# Designing a nanobody against a DUF1036 domain

How can a nanobody grip a surface where bulky aromatic and aliphatic side chains lie among polar groups and exposed backbone? Covering the greasy parts requires a close fit, while any polar group buried along the way needs a partner to replace the water it loses. The target here is a DUF1036 domain-containing protein from Hyphomicrobiales.

Target sequence: MAHGGQAEAAFRVCNQSVTLYNVAIGAEIDKKFATEGWWTLPGNTCVTPIKEDLTDLKLRYVYIYATTATGDSAFEGNWDMCVDTKRFKIEKVQDQPWDCWVRGLVQAKFKEVDTGDTGSWTVFIRPDDKP

Starting nanobody: QVQLVESGGGLVQAGGSLRLSCTASGRTSGIRPAAWFRQAPGKEREFLATVWFSDGKTYYMDSVKGRFTISRDKGKNTVYLQMDSLKPEDTAVYYCTAQSLAGGAQIYWGQGTQVTVSS

This is the structural model for those sequences.
């Protein structure tokens, strides 16, 4: 058990809305890029998809996708990556736009998060704005 | 809770054409990409082509590129597959599929429509 303020180093996602999201992430760990999901993220809770210190993992860029029960995305992303209908960890094999279809997977647009070479980072889903 | 219904299959002679249609109903607001697959007897299901509803961007596998054209009618929630220069090896059950990211990821399949190409 390590002490020294490292217990909370990680990549965290905190939902500041009342809406339930399902979250997926993409990251390159040990020279292998993969997407992983789903974390269920109820309103006013957090999850920690990456528990290790980000600098120890040499991980600056993390990719995130989050969706509601009606298909509304929490983030505007432009990075095409694959997800699955159930719990998954999918290693990237090809860079072609239709790779997800050929593999029987679902394509989603992930947002790039620049963690700024820090050991920890928190992404927030903001409260919904209603008229 | 999306239902996909294919139509337009049938018997056609080699060199002929068919146009398949696939209409989505139910909770369709989250549907974005759609595609066509086929499965010949004793073979694995084969991806053919996809189209994005938002911008109409398309992709084709080499086996059908130049002969098949996928398109969509966004207002009718309908995807089409125009098949020209048909060959006996195109004989298969053709499946429409669509994806949604509502509540994670969802994949929907139609029941399929038979296409038979005689020589």
């Amino acid at each position: 058990m390590a002490h020294g303020g490292q217990a909370e180093a990680a990549f965290r996602v905190c939902n500041q809305s009342v809406t339930l999201y399902n979250v997926a992430i993409g990251a390159e760990i040990d020279k292998k890029f993969a997407t992983e999901g789903w974390w269920t993220l109820p309103g006013n809770t957090c999850v920690t998809p990456i528990k290790e210190d980000l600098t120890d993992l040499k991980l600056r860029y993390v990719y995130i996708y989050a969706t509601t029960a009606t298909g509304d995305s929490a983030f505007e992303g432009n990075w095409d990556m694959c997800v699955d209908t159930k719990r998954f960890k999918i290693e990237k094999v090809q860079d072609q736009p239709w790779d997800c279809w050929v593999r029987g997977l679902v394509q989603a647009k992930f947002k790039e998060v620049d963690t700024g070479d820090t050991g920890s980072w928190t992404v927030f889903i903001r409260p919904d704005d209603k008229p | 809770q999306v239902q996909l219904v294919e139509s337009g299959g049938g018997l056609v002679q080699a060199g002929g054409s068919l146009r398949l249609s696939c209409t989505a109903s139910g909770r369709t607001s989250g549907i974005r990409p759609a595609a066509w697959f086929r499965q010949a007897p004793g073979k694995e299901r084969e991806f053919l082509a996809t189209v994005w509803f938002s911008d109409g961007k398309t992709y084709y596998m080499d086996s059908v590129k130049g002969r098949f054209t996928i398109s969509r009618d966004k207002g009718k929630n309908t995807v089409y597959l125009q098949m020209d220069s048909l060959k006996p090896e195109d004989t298969a059950v053709y499946y429409c599929t669509a994806q949604s990211l509502a509540g994670g990821a969802q994949i929907y399949w139609g029941q399929g429509t038979q296409v038979t190409v005689s020589s």

Numbering is sequential along each chain, with no antibody scheme applied, and all edits are in the binder. Every structure and outcome below is a model's prediction, untested by experiment.

In the starting design, binder P33, A35, F37, F47, T50, T97 and Q99 surround W101 on a target helix, and binder F47 and Y59 lie against the neighboring W98. The binder's CDR3 spreads over the target's Y65, T67, T68, T70, T85, V106 and A108. This design is the first running best, and each mutant is built on and compared with the running best of the moment.

1. A34N + A105N sends computed binding sharply down. Binder A34, in CDR1, only grazes target W101, while A105, in CDR3, rests on target T85 and V106. Asparagine is larger and more polar and could be awkward at either place, but the mutant has no reliable pose to inspect, and the two edits cannot be separated.

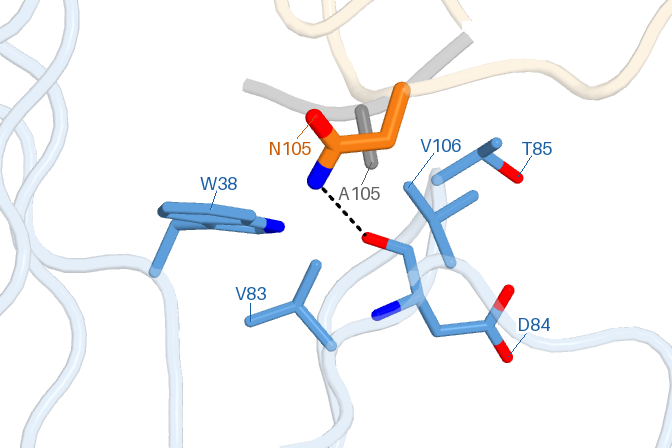
The A105N edit near target W38, T85 and V106, with the old side chain gray, the new one orange and target residues blue. The close-ups each come from a single predicted structure, whose polar contacts are dashed; the description keeps to bonds found in a majority of the models.

2. With L101I, the nanobody is predicted to bind more weakly. This CDR3 leucine lies against target Y65, V106 and A108, and its backbone hydrogen-bonds to target T67. The model cannot place the mutant with confidence. Isoleucine is just as greasy but branches closer to the backbone, which suggests that shape matters here.

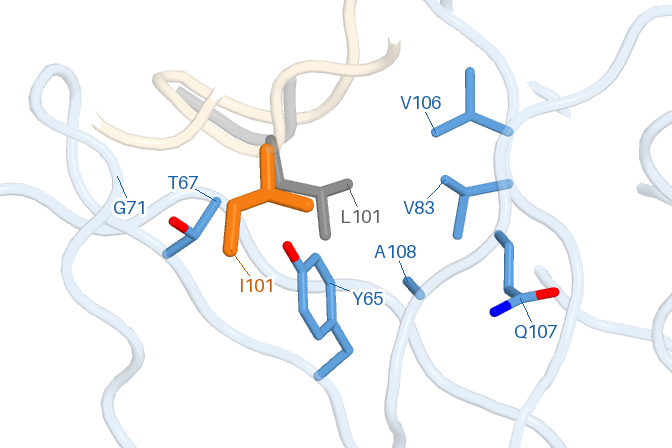
L101I beside target Y65, T67, V106 and A108.

3. I107F is much less likely to bind, by the model. Binder I107, late in CDR3, touches target T85 and V106, and no dependable pose emerges once it is replaced. A broad, rigid ring may fit this spot poorly.

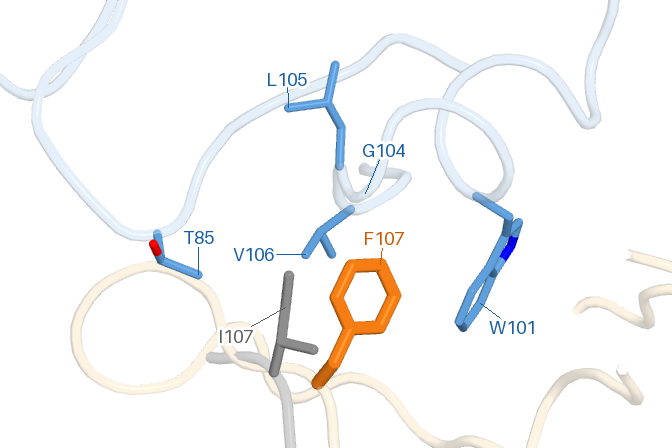
I107F with target T85, G104, L105 and V106.

4. For A98G, computed binding goes down. Binder A98, at the base of CDR3, hardly meets target W101, so its contacts explain little, and the mutant's pose is uncertain. Glycine may loosen the footing of the loop.

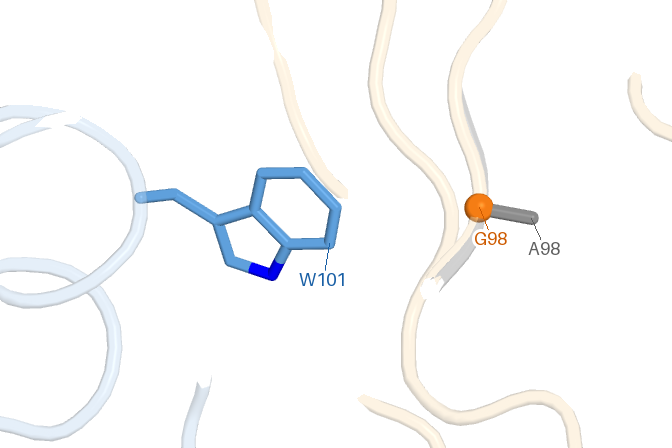
A98G and target W101.

5. A34S + A102F is predicted to bind far more weakly. Binder A34 is marginal to the interface, whereas A102 in CDR3 sits against target T70. Phenylalanine could crowd that target loop, or serine could disturb CDR1; without a trustworthy pose or a separate test, both remain guesses.

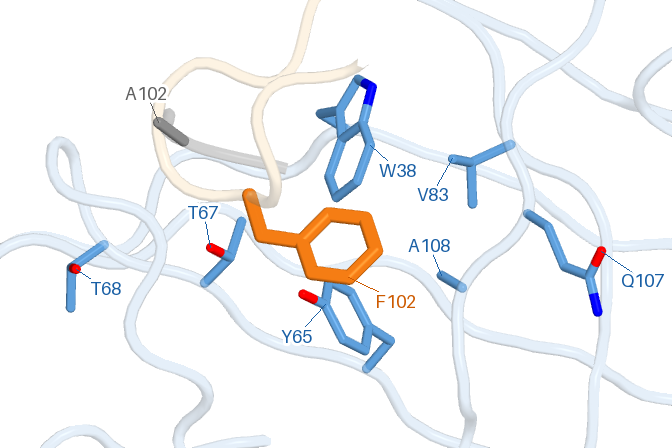
A102F, with the variant laid onto the earlier design's pose, near target Y65, T67 and T68.

6. Q106S + I107R makes computed binding go up, and becomes the running best. At CDR3 position 106, serine only brushes target T85 and V106, as glutamine did. R107 gives up isoleucine's contact with target T85 but keeps V106, adds G104 and L105, hydrogen-bonds to the G104 backbone and forms a salt bridge with D84. Binder Q99 loses its hydrogen bond to the target L105 backbone. Arginine's flexible stem and charged tip plausibly suit this mixed surface, though the serine may also contribute.

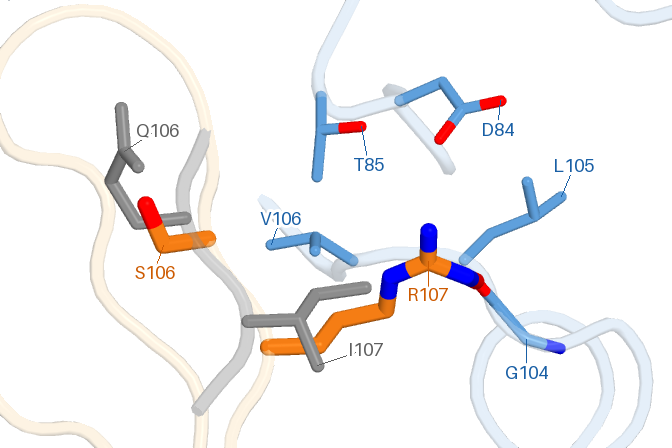
I107R and Q106S among target D84, T85, G104, L105 and V106.

7. With P33G, the design is predicted to bind much more tightly, and the edit is carried forward. By now this CDR1 proline has no consistent target contact, and glycine merely skims target W101. The changes lie elsewhere: binder R32 hydrogen-bonds to the target G71 backbone, and binder W52 bonds to the target P97 backbone and settles against W101, although R107 loses its bond to target G104. Removing proline's constraint probably lets the neighboring residues seat better.

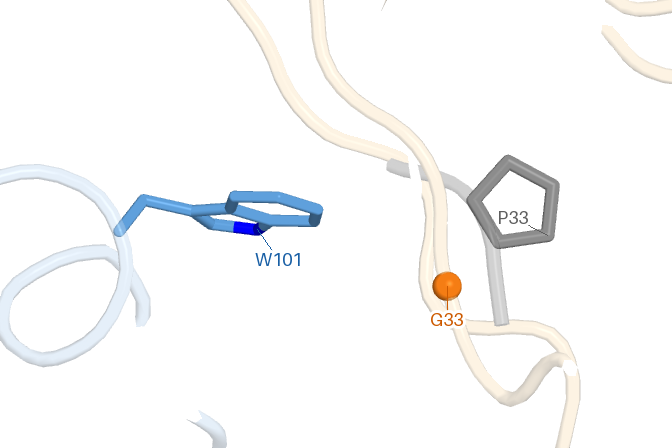
P33G next to target W101.

8. L101D drives computed binding steeply down. The aspartate keeps the backbone bond to target T67, touches T67 and G71, and hydrogen-bonds to Y65, while binder G104 also gains a bond to T67. But leucine's packing against target Y65, V106 and A108 is gone, as are the binder W52 bond to target P97 and the R107 contact with target V106. New hydrogen bonds apparently cannot repay putting a charge on this hydrophobic patch.

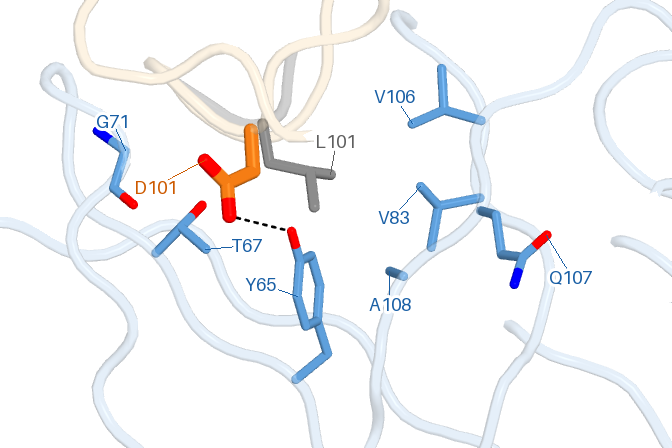
L101D with target Y65, T67, G71, V106 and A108.

9. By the model, A34Y + A102S is far less likely to bind. These edits replace the binder alanines near target W101 and T70, and leave no convincing pose. Every change at position 34 so far has accompanied a large predicted loss, hinting that CDR1 needs alanine there, but each came with another edit.

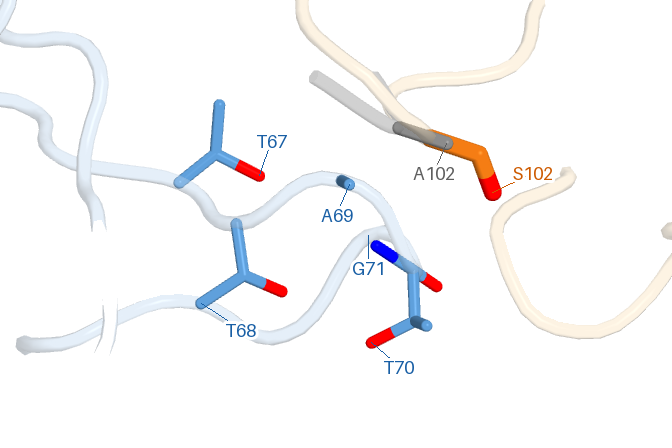
A102S beside target T68, A69, T70 and G71.

10. G103D is predicted to bind much more weakly. The backbone of this CDR3 glycine hydrogen-bonds to target N22 and to the backbone of T68; aspartate pairs with the A69 backbone instead. Binder L101 loses its hold on target T67 and A108, and W52 its bond to target P97. A side chain here seems to push the loop out of register.

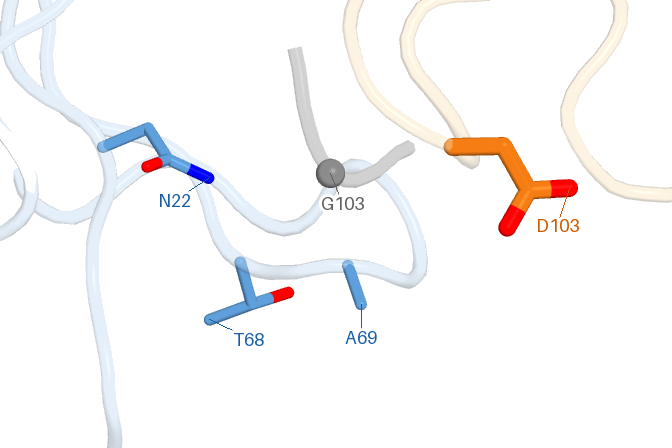
G103D with target N22, T68 and A69.

11. Under T97G + S106G, computed binding falls a long way. Both edits are in CDR3. Binder T97 presses on target W101, which glycine scarcely reaches, while position 106 stays peripheral. R107 trades its bond to the target L105 backbone for one to G104, and the bonds from binder W52 to target P97 and binder G103 to target N22 disappear. Lost packing and a floppier loop are both plausible causes.

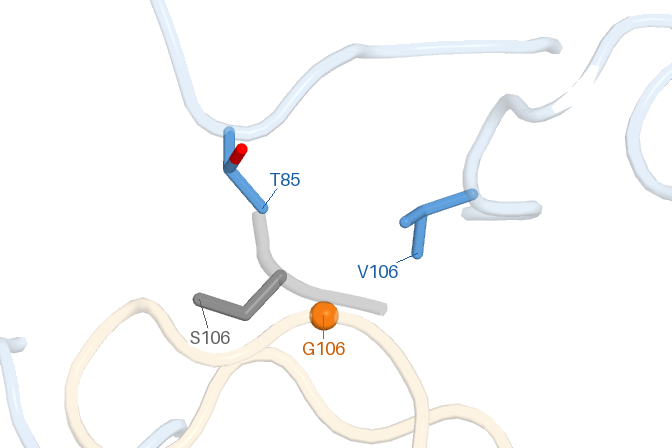
S106G near target T85 and V106.

12. G30S + Y59V + L101G + A105V is far less likely to bind, according to the model, and yields no reliable pose. Beforehand, G30 in CDR1 grazes target T70 and G71, Y59 in CDR2 covers target P97 and W98, and A105 touches target W38 and V106. Removing the L101 side chain from target Y65, V106 and A108 is a likely cost, given the earlier edits there, but the other changes may share the blame.

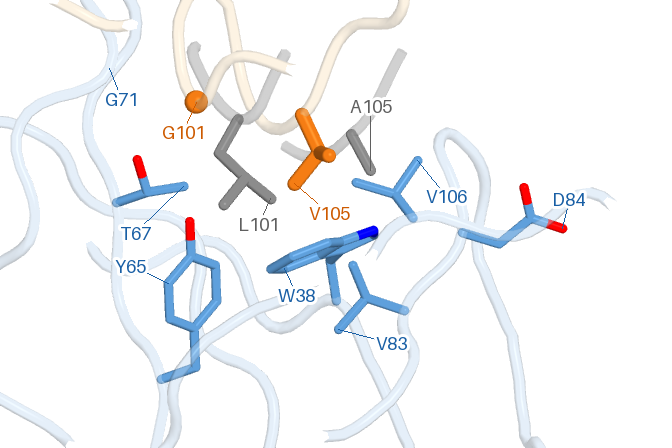
L101G and A105V with target W38, Y65, T67 and V106.

13. S29F + R32K + T58A + Q99A is predicted to bind more tightly, and takes over as the running best. In CDR1, F29 lies against target T70, which serine barely reached, and K32 preserves arginine's bond to the target G71 backbone. Position 58 in CDR2 has no regular target contact either way. In CDR3, A99 still touches target W101 and V106 but gives up glutamine's bond to the Q107 backbone; binder W52 also loses its bond to target P97. Better nonpolar packing may outweigh these losses, though no single edit can be credited.

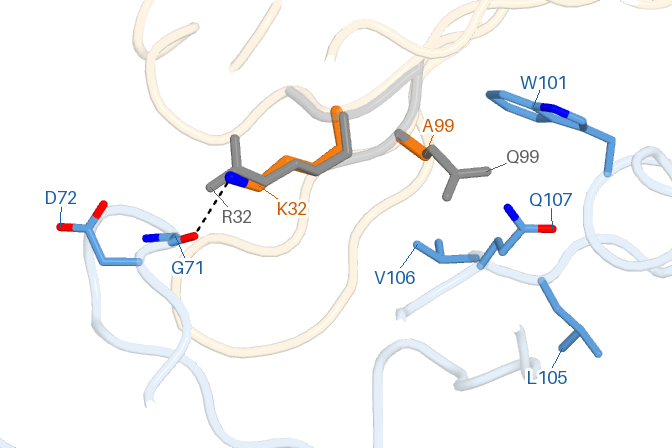
Q99A and R32K with target G71, W101, V106 and Q107.

14. With G33Y + Y59E, computed binding goes down heavily. Unlike glycine, binder Y33 lies against target W101, V106 and Q107 and hydrogen-bonds to the L105 and Q107 backbones, while binder R107 loses its own bond to L105. E59 abandons tyrosine's contacts with target P97 and W98 and touches W101 instead. Uncovering that patch, placing a charge by tryptophan or sacrificing glycine's freedom could each outweigh the new contacts.

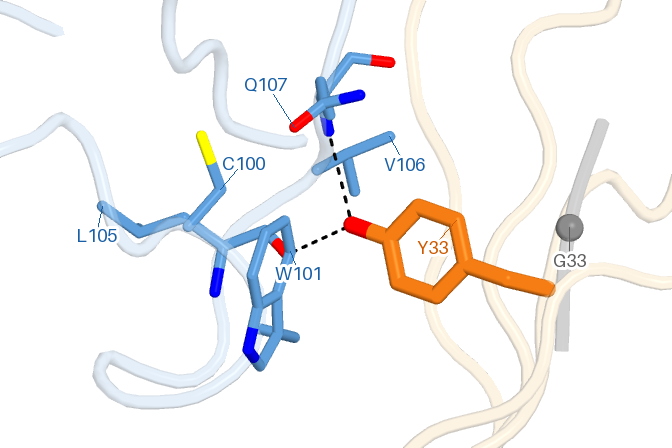
G33Y against target W101, L105, V106 and Q107.

15. W52Y leaves computed binding about unchanged, so the running best stands. In CDR2, tyrosine packs against target W101 and Q107 as tryptophan does, and adds hydrogen bonds to both and to the P97 backbone. Those bonds may only offset the smaller ring and the water they displace.

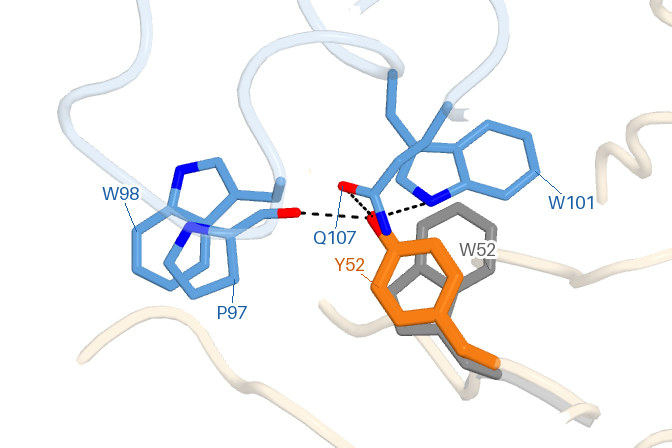
W52Y among target P97, W98, W101 and Q107.

The best design overall is mutant 13, which carries S29F + R32K + P33G + T58A + Q99A + Q106S + I107R. It is predicted to bind much more tightly than the start, with a confidently modelled interface.

Final nanobody: QVQLVESGGGLVQAGGSLRLSCTASGRTFGIKGAAWFRQAPGKEREFLATVWFSDGKAYYMDSVKGRFTISRDKGKNTVYLQMDSLKPEDTAVYYCTAASLAGGASRYWGQGTQVTVSS

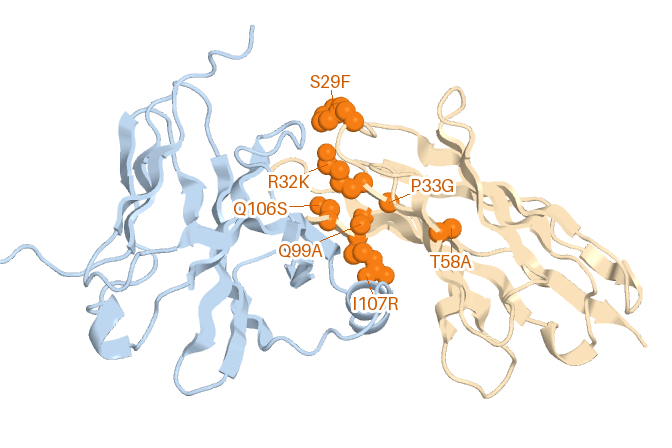
The final complex, with the target pale blue, the binder pale orange and side chains that differ from the start as orange spheres.

The predictions favor a binder that encloses the target's helical tryptophans. Binder A35, F37, F47, T50, W52, T97 and A99 surround target W101, while F47, Y59 and M61 cover W98. Tryptophan and tyrosine serve about equally at binder position 52, and glycine is strongly preferred to proline at 33.

In CDR3, the model favors leucine at 101 for the target's Y65, V106 and A108 patch, glycine at 103 for backbone bonding to N22 and T68, and alanine over glycine at 98. Arginine at 107, introduced with S106, suits the edge of the target helix; in the final model it bonds to the backbones of target W101 and L105, and the earlier D84 salt bridge is no longer seen. Binder F29 and K32 hold the target's T70 and G71 loop, though neither was tested alone.

The predictions argue against isoleucine or aspartate at binder 101, aspartate at 103 and phenylalanine at 107. More tentatively, since these were changed only in combination, they favor keeping binder A34, Y59, T97, A102 and A105. Throughout, extra hydrogen bonds are a poor guide to predicted binding when they come at the expense of nonpolar fit or loop geometry.